The target is a MecI-family transcriptional regulator from an Actinomycetota bacterium, possibly just one domain of it. The site spans helices, strands and the loops between them, and the binder is a nanobody, numbered sequentially along its chain. All structures here are computed, and each outcome comes from comparing predicted interfaces, with nothing measured.

Target: MAREPVLESAVMATLWDTSVWMTPGDMQPRLPGDLALTTVGTVMSRLWRKGLLIRQKRGRAYEYRPAESREEYTAQRMSEILTAAREPSVALHRFIELLPHRDRRNLRRALEREDS

Starting nanobody: EVQLVESGGGLVQPGGSLRLSCTTSTSISSFKVMGWYRQAPGKQRELVASIGRGGYKTYADSMKGRFTISRDNARNTVFLEMNNLTTEDTAVYYCNALKLISSDGPEEYWGQGTQVTVSS

A model of the two together, with the target as the first chain:
């Protein structure tokens, strides 16, 4: 079971939704399951090490907030998946085929702005 | 190696403005996050503002609407525009940068700090 990616996503979602600084102690009751405080602390420290969180001291603990938007986080995850593919161009083409027509149109418009 | 050099601090009167600059010795785009922290005497260092490589900005609640963070990639510089200053803004302001190149964790860099004093 891929527990850590699910837990990381839950932490990020909570931080985006609350828009406040949170220590691991503040985060722990907001997460599903009976997670140890040290586990929550480890996950939040790891997210900081990945550059996904900013932090500052509150007493003896760190408190955290997102370093990037939800959309930037999603884009980074998509990019990592794409670049890990054996043939990224083929994977990208298949992804585009899965998009609803509206999303394909929006993508075309975005690419035209990049070229301008 | 990586160096962060702050400038622009000084003495201003309440209601005044200052612009802080932080120039890096390497390409600014190599940093995942850059920002400004401050530390007043007897207090813990606190975030003032941050800016991510993608442009996402975060401000401490107390700086809301008064401070603006920005960057100039061509000059490898991050700026903090500080307006409507009060005596509670008196502190040493530090530039901070986070670079993702180490398996042991990110490399975090700090400048030496620049003093901002707001006094009538």
């Amino acid at each position: 079971m891929a527990r850590e990616p699910v837990l990381e996503s839950a932490v990020m979602a909570t931080l985006w939704d609350t828009s406040v600084w949170m220590t691991p102690g503040d985060m722990q009751p907001r997460l599903p399951g009976d997670l140890a405080l040290t586990t929550v602390g480890t996950v939040m420290s790891r997210l900081w090490r990945k550059g996904l969180l900013i932090r500052q001291k509150r007493g003896r603990a760190y408190e955290y907030r997102p370093a990037e938007s939800r959309e930037e986080y999603t884009a980074q995850r998509m990019s990592e998946i794409l670049t890990a593919a054996r043939e990224p161009s083929v994977a990208l083409h298949r992804f585009i085929e899965l998009l609803p027509h509206r999303d394909r149109r929006n993508l075309r418009r975005a690419l035209e702005r990049e070229d301008s | 190696e990586v160096q962060l050099v702050e400038s622009g601090g000084g003495l201003v009167q309440p209601g005044g403005s200052l612009r802080l600059s932080c120039t890096t010795s390497t390409s600014i785009s190599s940093f995942k996050v850059m920002g400004w922290y401050r530390q007043a005497p007897g207090k813990q260092r606190e975030l003032v503002a941050s800016i991510g490589r993608g442009g996402y900005k975060t401000y401490a609640d107390s700086m809301k609407g008064r401070f603006t963070i920005s960057r100039d990639n061509a000059r490898n510089t991050v700026f903090l525009e500080m307006n409507n200053l009060t005596t509670e803004d008196t502190a040493v302001y530090y530039c901070n940068a986070l670079k993702l190149i180490s398996s042991d964790g990110p490399e975090e860099y700090w400048g030496q700090g620049t003093q901002v004093t707001v006094s009538s």

The target presents a helical patch at Trp48, Arg49 and Lys50, followed by Gly51, a strand running through Ile54, and a loop containing Ala67, Glu68 and Ser69. Each candidate is compared with the reference, the best design so far, beginning with the starting nanobody.

Q: Would the L100W+P106M candidate improve our hold on the target?

A: No, it is a predicted setback. In CDR3, Leu100 rests against the target's Lys50, whereas tryptophan only grazes target Gln76 and Glu80. Methionine keeps Pro106's contact with target Arg49 but loses Trp48. The larger side chains may fit poorly, though their effects cannot be separated.

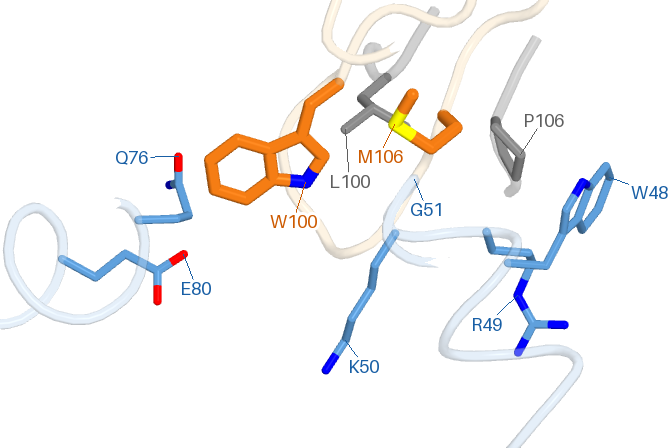
L100W+P106M near target Trp48, Arg49 and Lys50, with old side chains gray, new ones orange and target residues blue. These views use one predicted model apiece and draw its polar contacts as dashes; some don't hold up in repeat predictions, and the text doesn't count them.

Q: After K32R, how well does this binder bind?

A: About as well as before, by prediction. Arginine at this CDR1 position preserves lysine's contact with target Gly51 and its salt bridge to Glu68. An added hydrogen bond to target Gln76 brings no evident gain, so Lys32 stays.

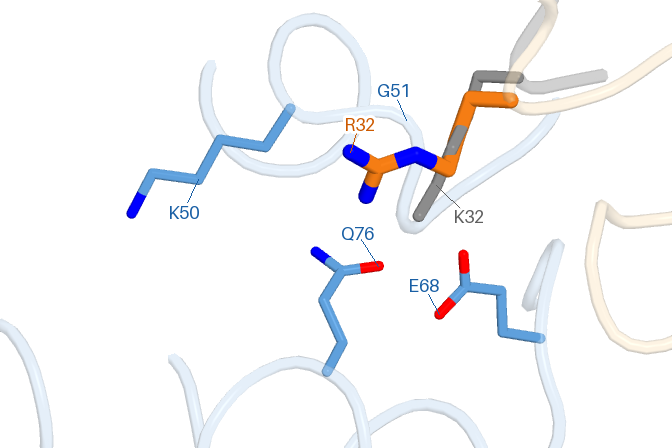
K32R with target Gly51, Glu68 and Gln76.

Q: Would you keep the Y56N candidate or drop it?

A: Drop it; predicted binding suffers. Tyr56 in CDR2 lies along the target's Ala67, Glu68 and Ser69, and with asparagine the binder cannot be placed reliably. A small amide probably cannot replace the ring's broad contact with this loop.

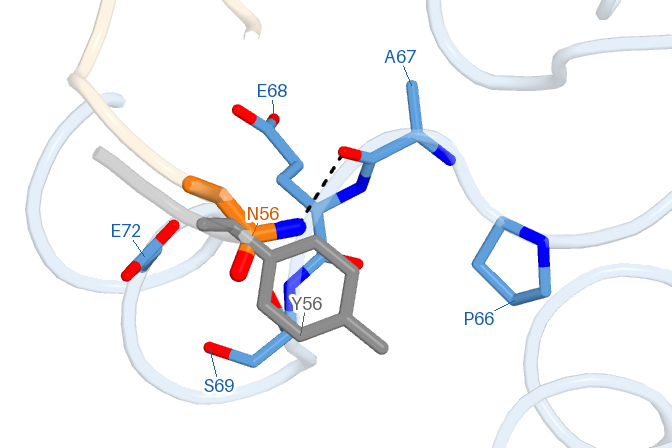
Y56N beside target Ala67, Glu68 and Ser69.

Q: With V33F+Y56G, would the complex be more or less stable?

A: Much less stable, according to the model, which finds no convincing arrangement. Glycine removes the Tyr56 ring, while phenylalanine adds bulk in CDR1, where Val33 just brushes target Gly51, Ile54 and Ala67. Either could contribute, so both are discarded.

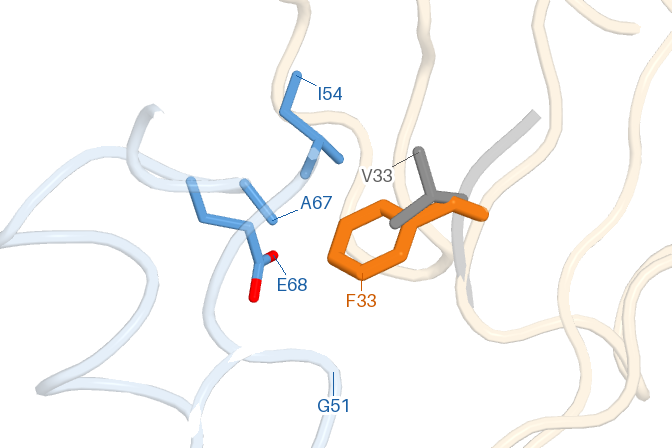
V33F among target Gly51, Ile54 and Ala67.

Q: How does G54S affect recognition of the target?

A: Predicted recognition improves, and this becomes the reference. Gly54 in CDR2 hardly reaches target Glu72. Serine sits against it and hydrogen-bonds to target Glu68 through both side chain and backbone, a plausible fit for a small hydroxyl beside acidic groups. Binder residues Arg53, Thr58 and Tyr59 also gain hydrogen bonds, although Lys32 loses its salt bridge.

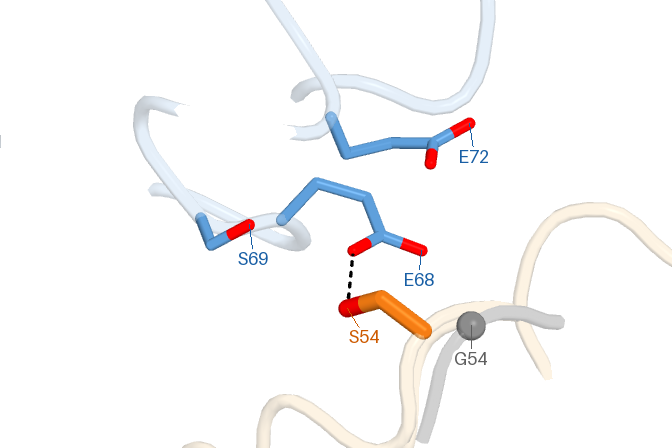
G54S with target Glu68, Ser69 and Glu72.

Q: Would S50I+Y59D be worth keeping for binding purposes?

A: No, predicted binding declines. Both swaps are in CDR2. Isoleucine touches target Ile54, as Ser50 already does, while aspartate loses Tyr59's backbone hydrogen bond to target Arg65. The binder's framework also loses contacts with the target strand, which may outweigh the return of Lys32's salt bridge.

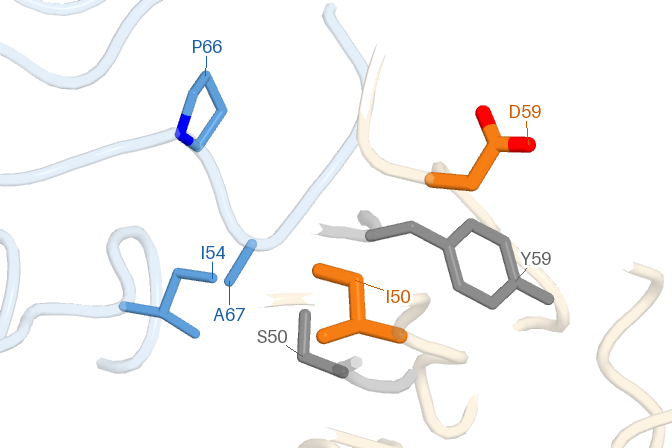
S50I+Y59D near target Ile54, Pro66 and Ala67.

Q: Would replacing the reference with G52N+Y56N be a step forward?

A: No, the model predicts a step back. Gly52 in CDR2 makes little contact, and both new asparagines hydrogen-bond to target Glu68. However, Tyr56's contacts with target Pro66, Ala67 and Ser69 disappear. As with Y56N alone, polar bonding seems a poor substitute for the ring.

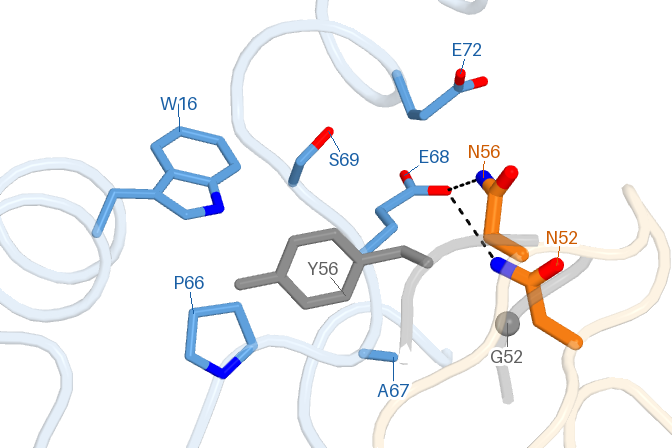
G52N+Y56N along target Pro66 to Ser69 and Glu72.

Q: How well does the binder bind after V33I+L100F+G105D?

A: Probably less well, going by the prediction. Ile33 adds contact with target Ile54. In CDR3, where Leu100 and Gly105 only skim target Arg49, phenylalanine meets Arg49 and Lys50, and aspartate forms a salt bridge to Arg49. Losses elsewhere may offset these gains, including binder Glu108's contact with target Trp48. All three swaps are set aside.

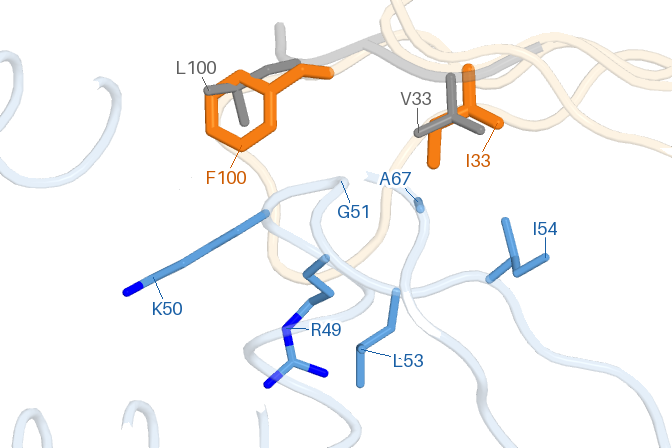
V33I and L100F with target Arg49, Lys50, Ile54 and Ala67.

Q: Keep K32R+G52L+L98F, or drop it?

A: Either way; predicted binding doesn't shift, so the reference stays. Arg32 restores the salt bridge to target Glu68 and bonds to Gly51's backbone, while Leu52 covers target Ala67 and Glu68. In CDR3, Phe98 extends leucine's contact from target Trp48 to Arg49. Binder Val33 and Leu47 lose contacts, perhaps cancelling the benefit.

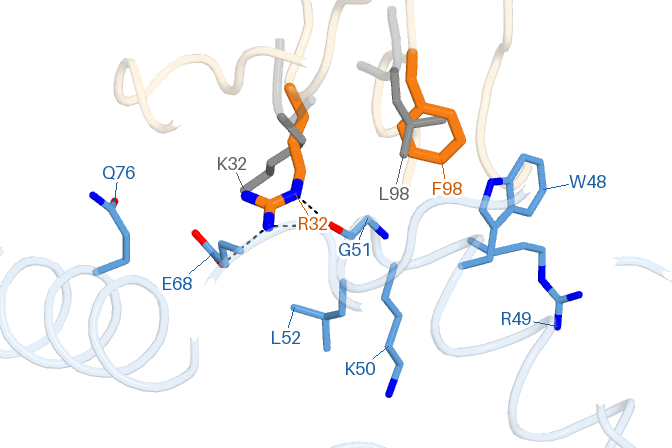
K32R and L98F with target Trp48, Arg49, Gly51 and Glu68.

Q: Would L98F alone make the complex more or less stable?

A: About equally stable in the model. The ring keeps leucine's contact with target Trp48 and also reaches Arg49 and Gly51, but binder Glu108 loses touch with Trp48. Either hydrophobic side chain seems adequate, and Leu98 stays.

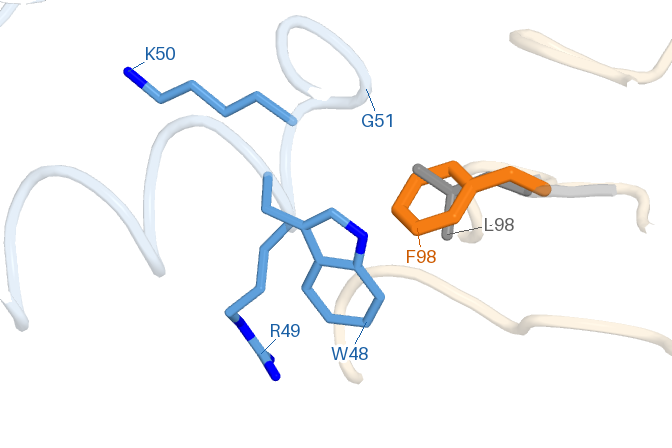
L98F against target Trp48, Arg49 and Gly51.

Q: What does L100F do to recognition?

A: Predicted recognition suffers. Phenylalanine spreads over target Arg49, Lys50 and Gly51, where leucine only skims Arg49. Yet in the framework, Tyr37 loses its hydrogen bond to target Arg55's backbone and Gln44 leaves target Lys57. The ring may gain local contact by shifting the binder unfavorably.

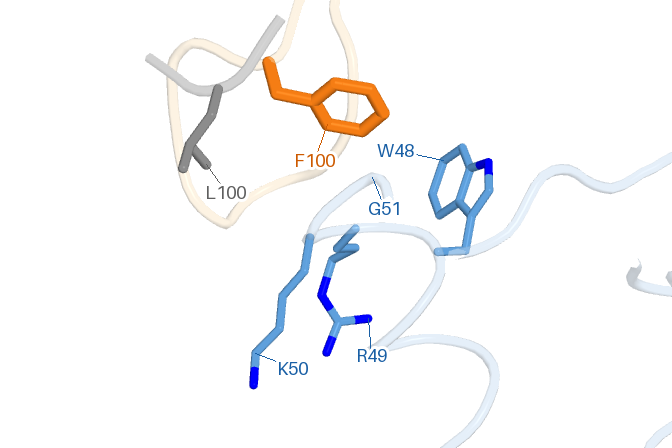
L100F beside target Arg49, Lys50 and Gly51.

Q: Is K32R+G52L+G105D worth adopting?

A: Yes, predicted binding improves, making this the reference. Arg32 turns lysine's glancing contacts into a salt bridge with target Glu68 and a hydrogen bond to Gly51's backbone. Leu52 fills space against target Ala67 and Glu68, and binder Tyr56 gains a bond to target Ser69's backbone. Asp105 has no lasting partner. The same K32R+G52L pair gives no gain with L98F, so these contacts do not fully explain the result.

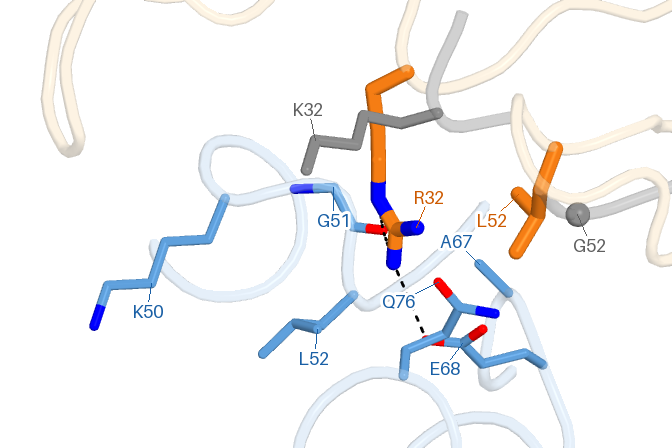
K32R and G52L with target Gly51, Ala67 and Glu68.

Q: Would switching to E108P improve on the reference?

A: No, it is a large predicted setback, leaving the binder's position uncertain. Glu108 in CDR3 lies against target Trp48. Proline removes that long, charged side chain and restricts the backbone, so lost contact or a distorted loop could be responsible.

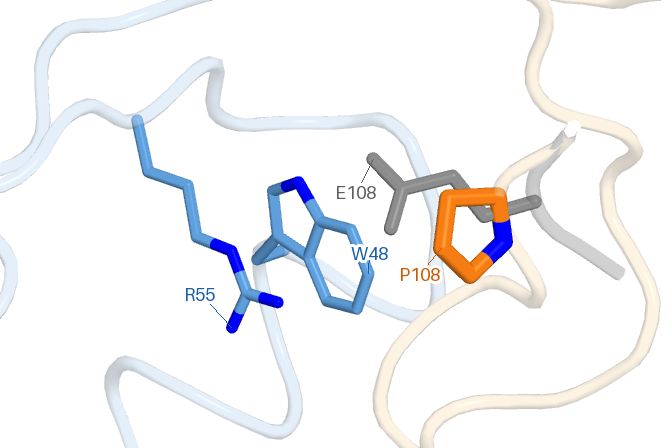
E108P laid onto the earlier design's pose, near target Trp48 and Arg55.

Q: After R32T+Y56F+L98R, how well does the binder bind?

A: Far less well, the prediction suggests, and no dependable complex emerges. Threonine cannot reproduce Arg32's salt bridge to target Glu68. Phenylalanine lacks the hydroxyl of Tyr56, a residue bonded to target Ser69's backbone. Arg98 replaces the leucine against target Trp48, putting positive charge near an already basic helix. No single swap can be blamed.

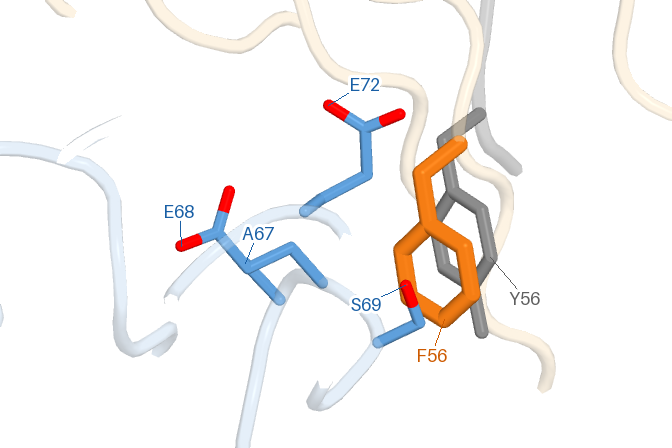
Y56F beside target Ala67, Glu68, Ser69 and Glu72.

Q: Would you keep or drop L100E?

A: Drop it; binding is expected to suffer. Leu100 now leans on target Lys50, but glutamate finds no consistent partner despite the positive charges nearby. Binder Arg32 also loses its salt bridge to target Glu68. Together with the aromatic swaps, this suggests the position suits a medium-sized aliphatic side chain.

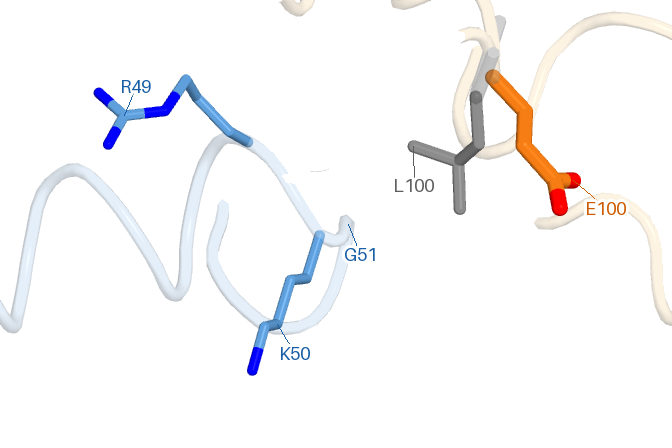
L100E near target Arg49, Lys50 and Gly51.

Q: Would V33I+R53S leave the complex more or less stable?

A: More stable, by prediction, and both swaps enter the reference. Isoleucine's extra carbon appears to close a gap, settling against target Gly51 and Ile54, which valine only brushes. Neither arginine nor serine at CDR2 position 53 holds a steady contact, while binder Asp104 gains a backbone hydrogen bond to target Arg49. The swaps' individual contributions remain unknown.

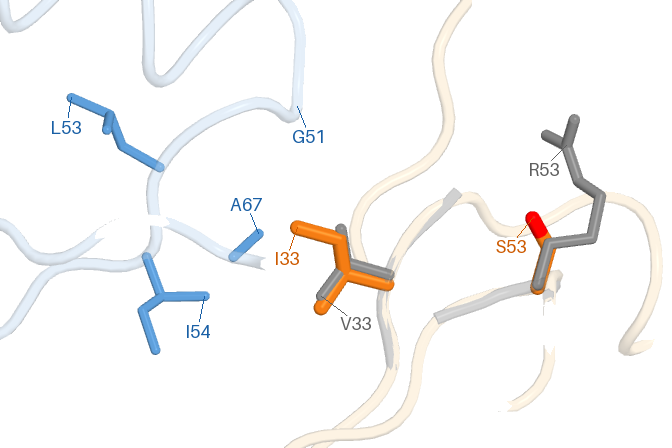
V33I+R53S near target Gly51, Ile54 and Ala67.

Q: How does I33T+S54D+P106F change recognition?

A: Predicted recognition suffers greatly, with no trustworthy placement of the binder. Threonine makes the contact with target Gly51 and Ile54 more polar. Aspartate puts negative charge where Ser54 grazes target Glu72, and phenylalanine replaces the compact proline against target Arg49. Any of these could be disruptive, so none is retained.

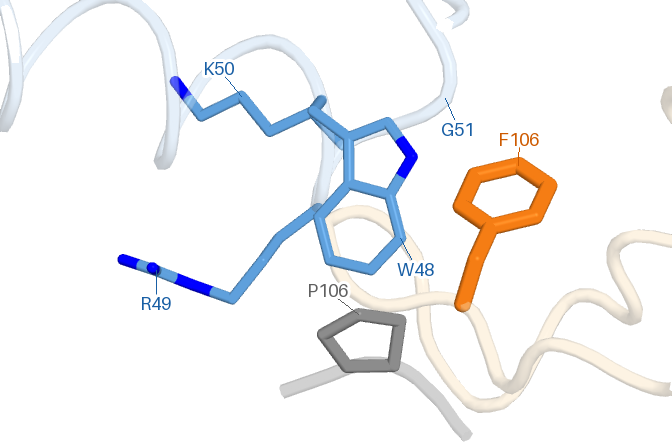
P106F near target Trp48, Arg49 and Lys50.

Q: Would S54K+L98Y+P106A be worth keeping?

A: No, binding declines in the model. Lys54 forms salt bridges that serine cannot, to target Glu68 and Glu72. Tyr98 keeps contact with target Trp48 and bonds to the backbone of Trp48 and Arg49. Alanine, however, gives up most of Pro106's contact with Arg49. That loss or the cost of burying polar groups may matter, but the contacts leave the result largely unexplained.

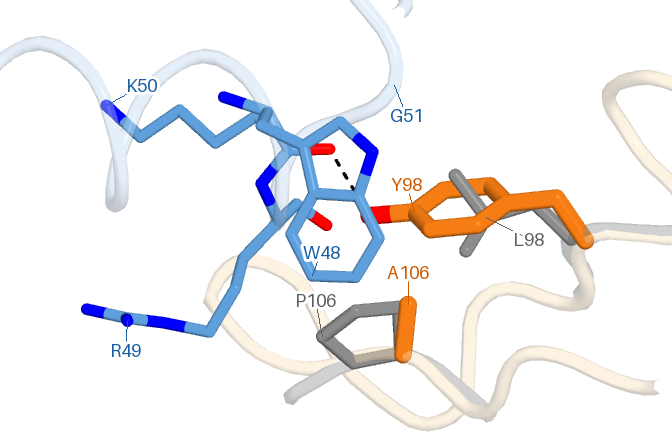
L98Y and P106A with target Trp48, Arg49 and Gly51.

The best design overall carries K32R+V33I+G52L+R53S+G54S+G105D. It has a confidently modelled interface and is predicted to bind far better than the starting nanobody.

Final nanobody: EVQLVESGGGLVQPGGSLRLSCTTSTSISSFRIMGWYRQAPGKQRELVASILSSGYKTYADSMKGRFTISRDNARNTVFLEMNNLTTEDTAVYYCNALKLISSDDPEEYWGQGTQVTVSS

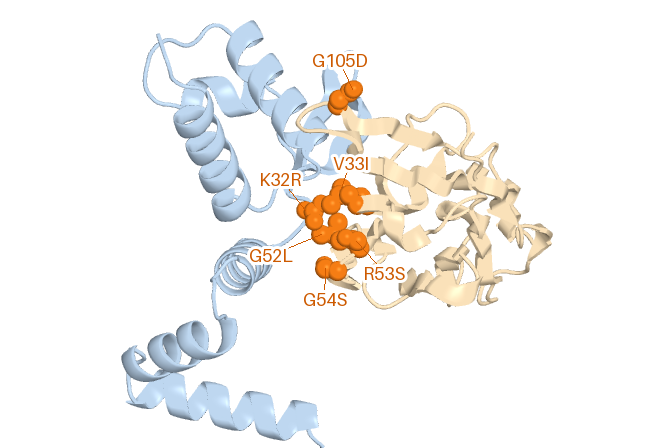
The whole final complex, with the target pale blue, the binder pale orange and side chains that differ from the start as orange spheres.

Against the target's Ala67 to Ser69 loop, the predictions favor tyrosine at binder position 56, whose ring supplies broad contact. The best design adds Leu52 against the same loop, Arg32 bridging to target Glu68, and Ile33 against target Gly51 and Ile54, although these arrive in combinations. A small polar serine is favored at binder position 54. It is the only swap that helps on its own, even though its bonds to target Glu68 do not persist.

On the target's Trp48 to Lys50 patch, the predictions favor moderate hydrophobic bulk from CDR3: leucine or phenylalanine at 98, leucine at 100, and probably proline at 106. Acidic side chains complete the fit, with binder Asp104 pairing with target Arg46, and binder Glu108 touching target Trp48 and pairing with Arg55. Framework residues Tyr37, Gln44 and Leu47 hold the target's strand region through hydrogen bonds to its backbone.

The predictions argue against shrinking the binder's Tyr56, putting an aromatic ring or glutamate at 100, or introducing proline at 108. They also discourage adding a local contact at the expense of those already holding the binder in place.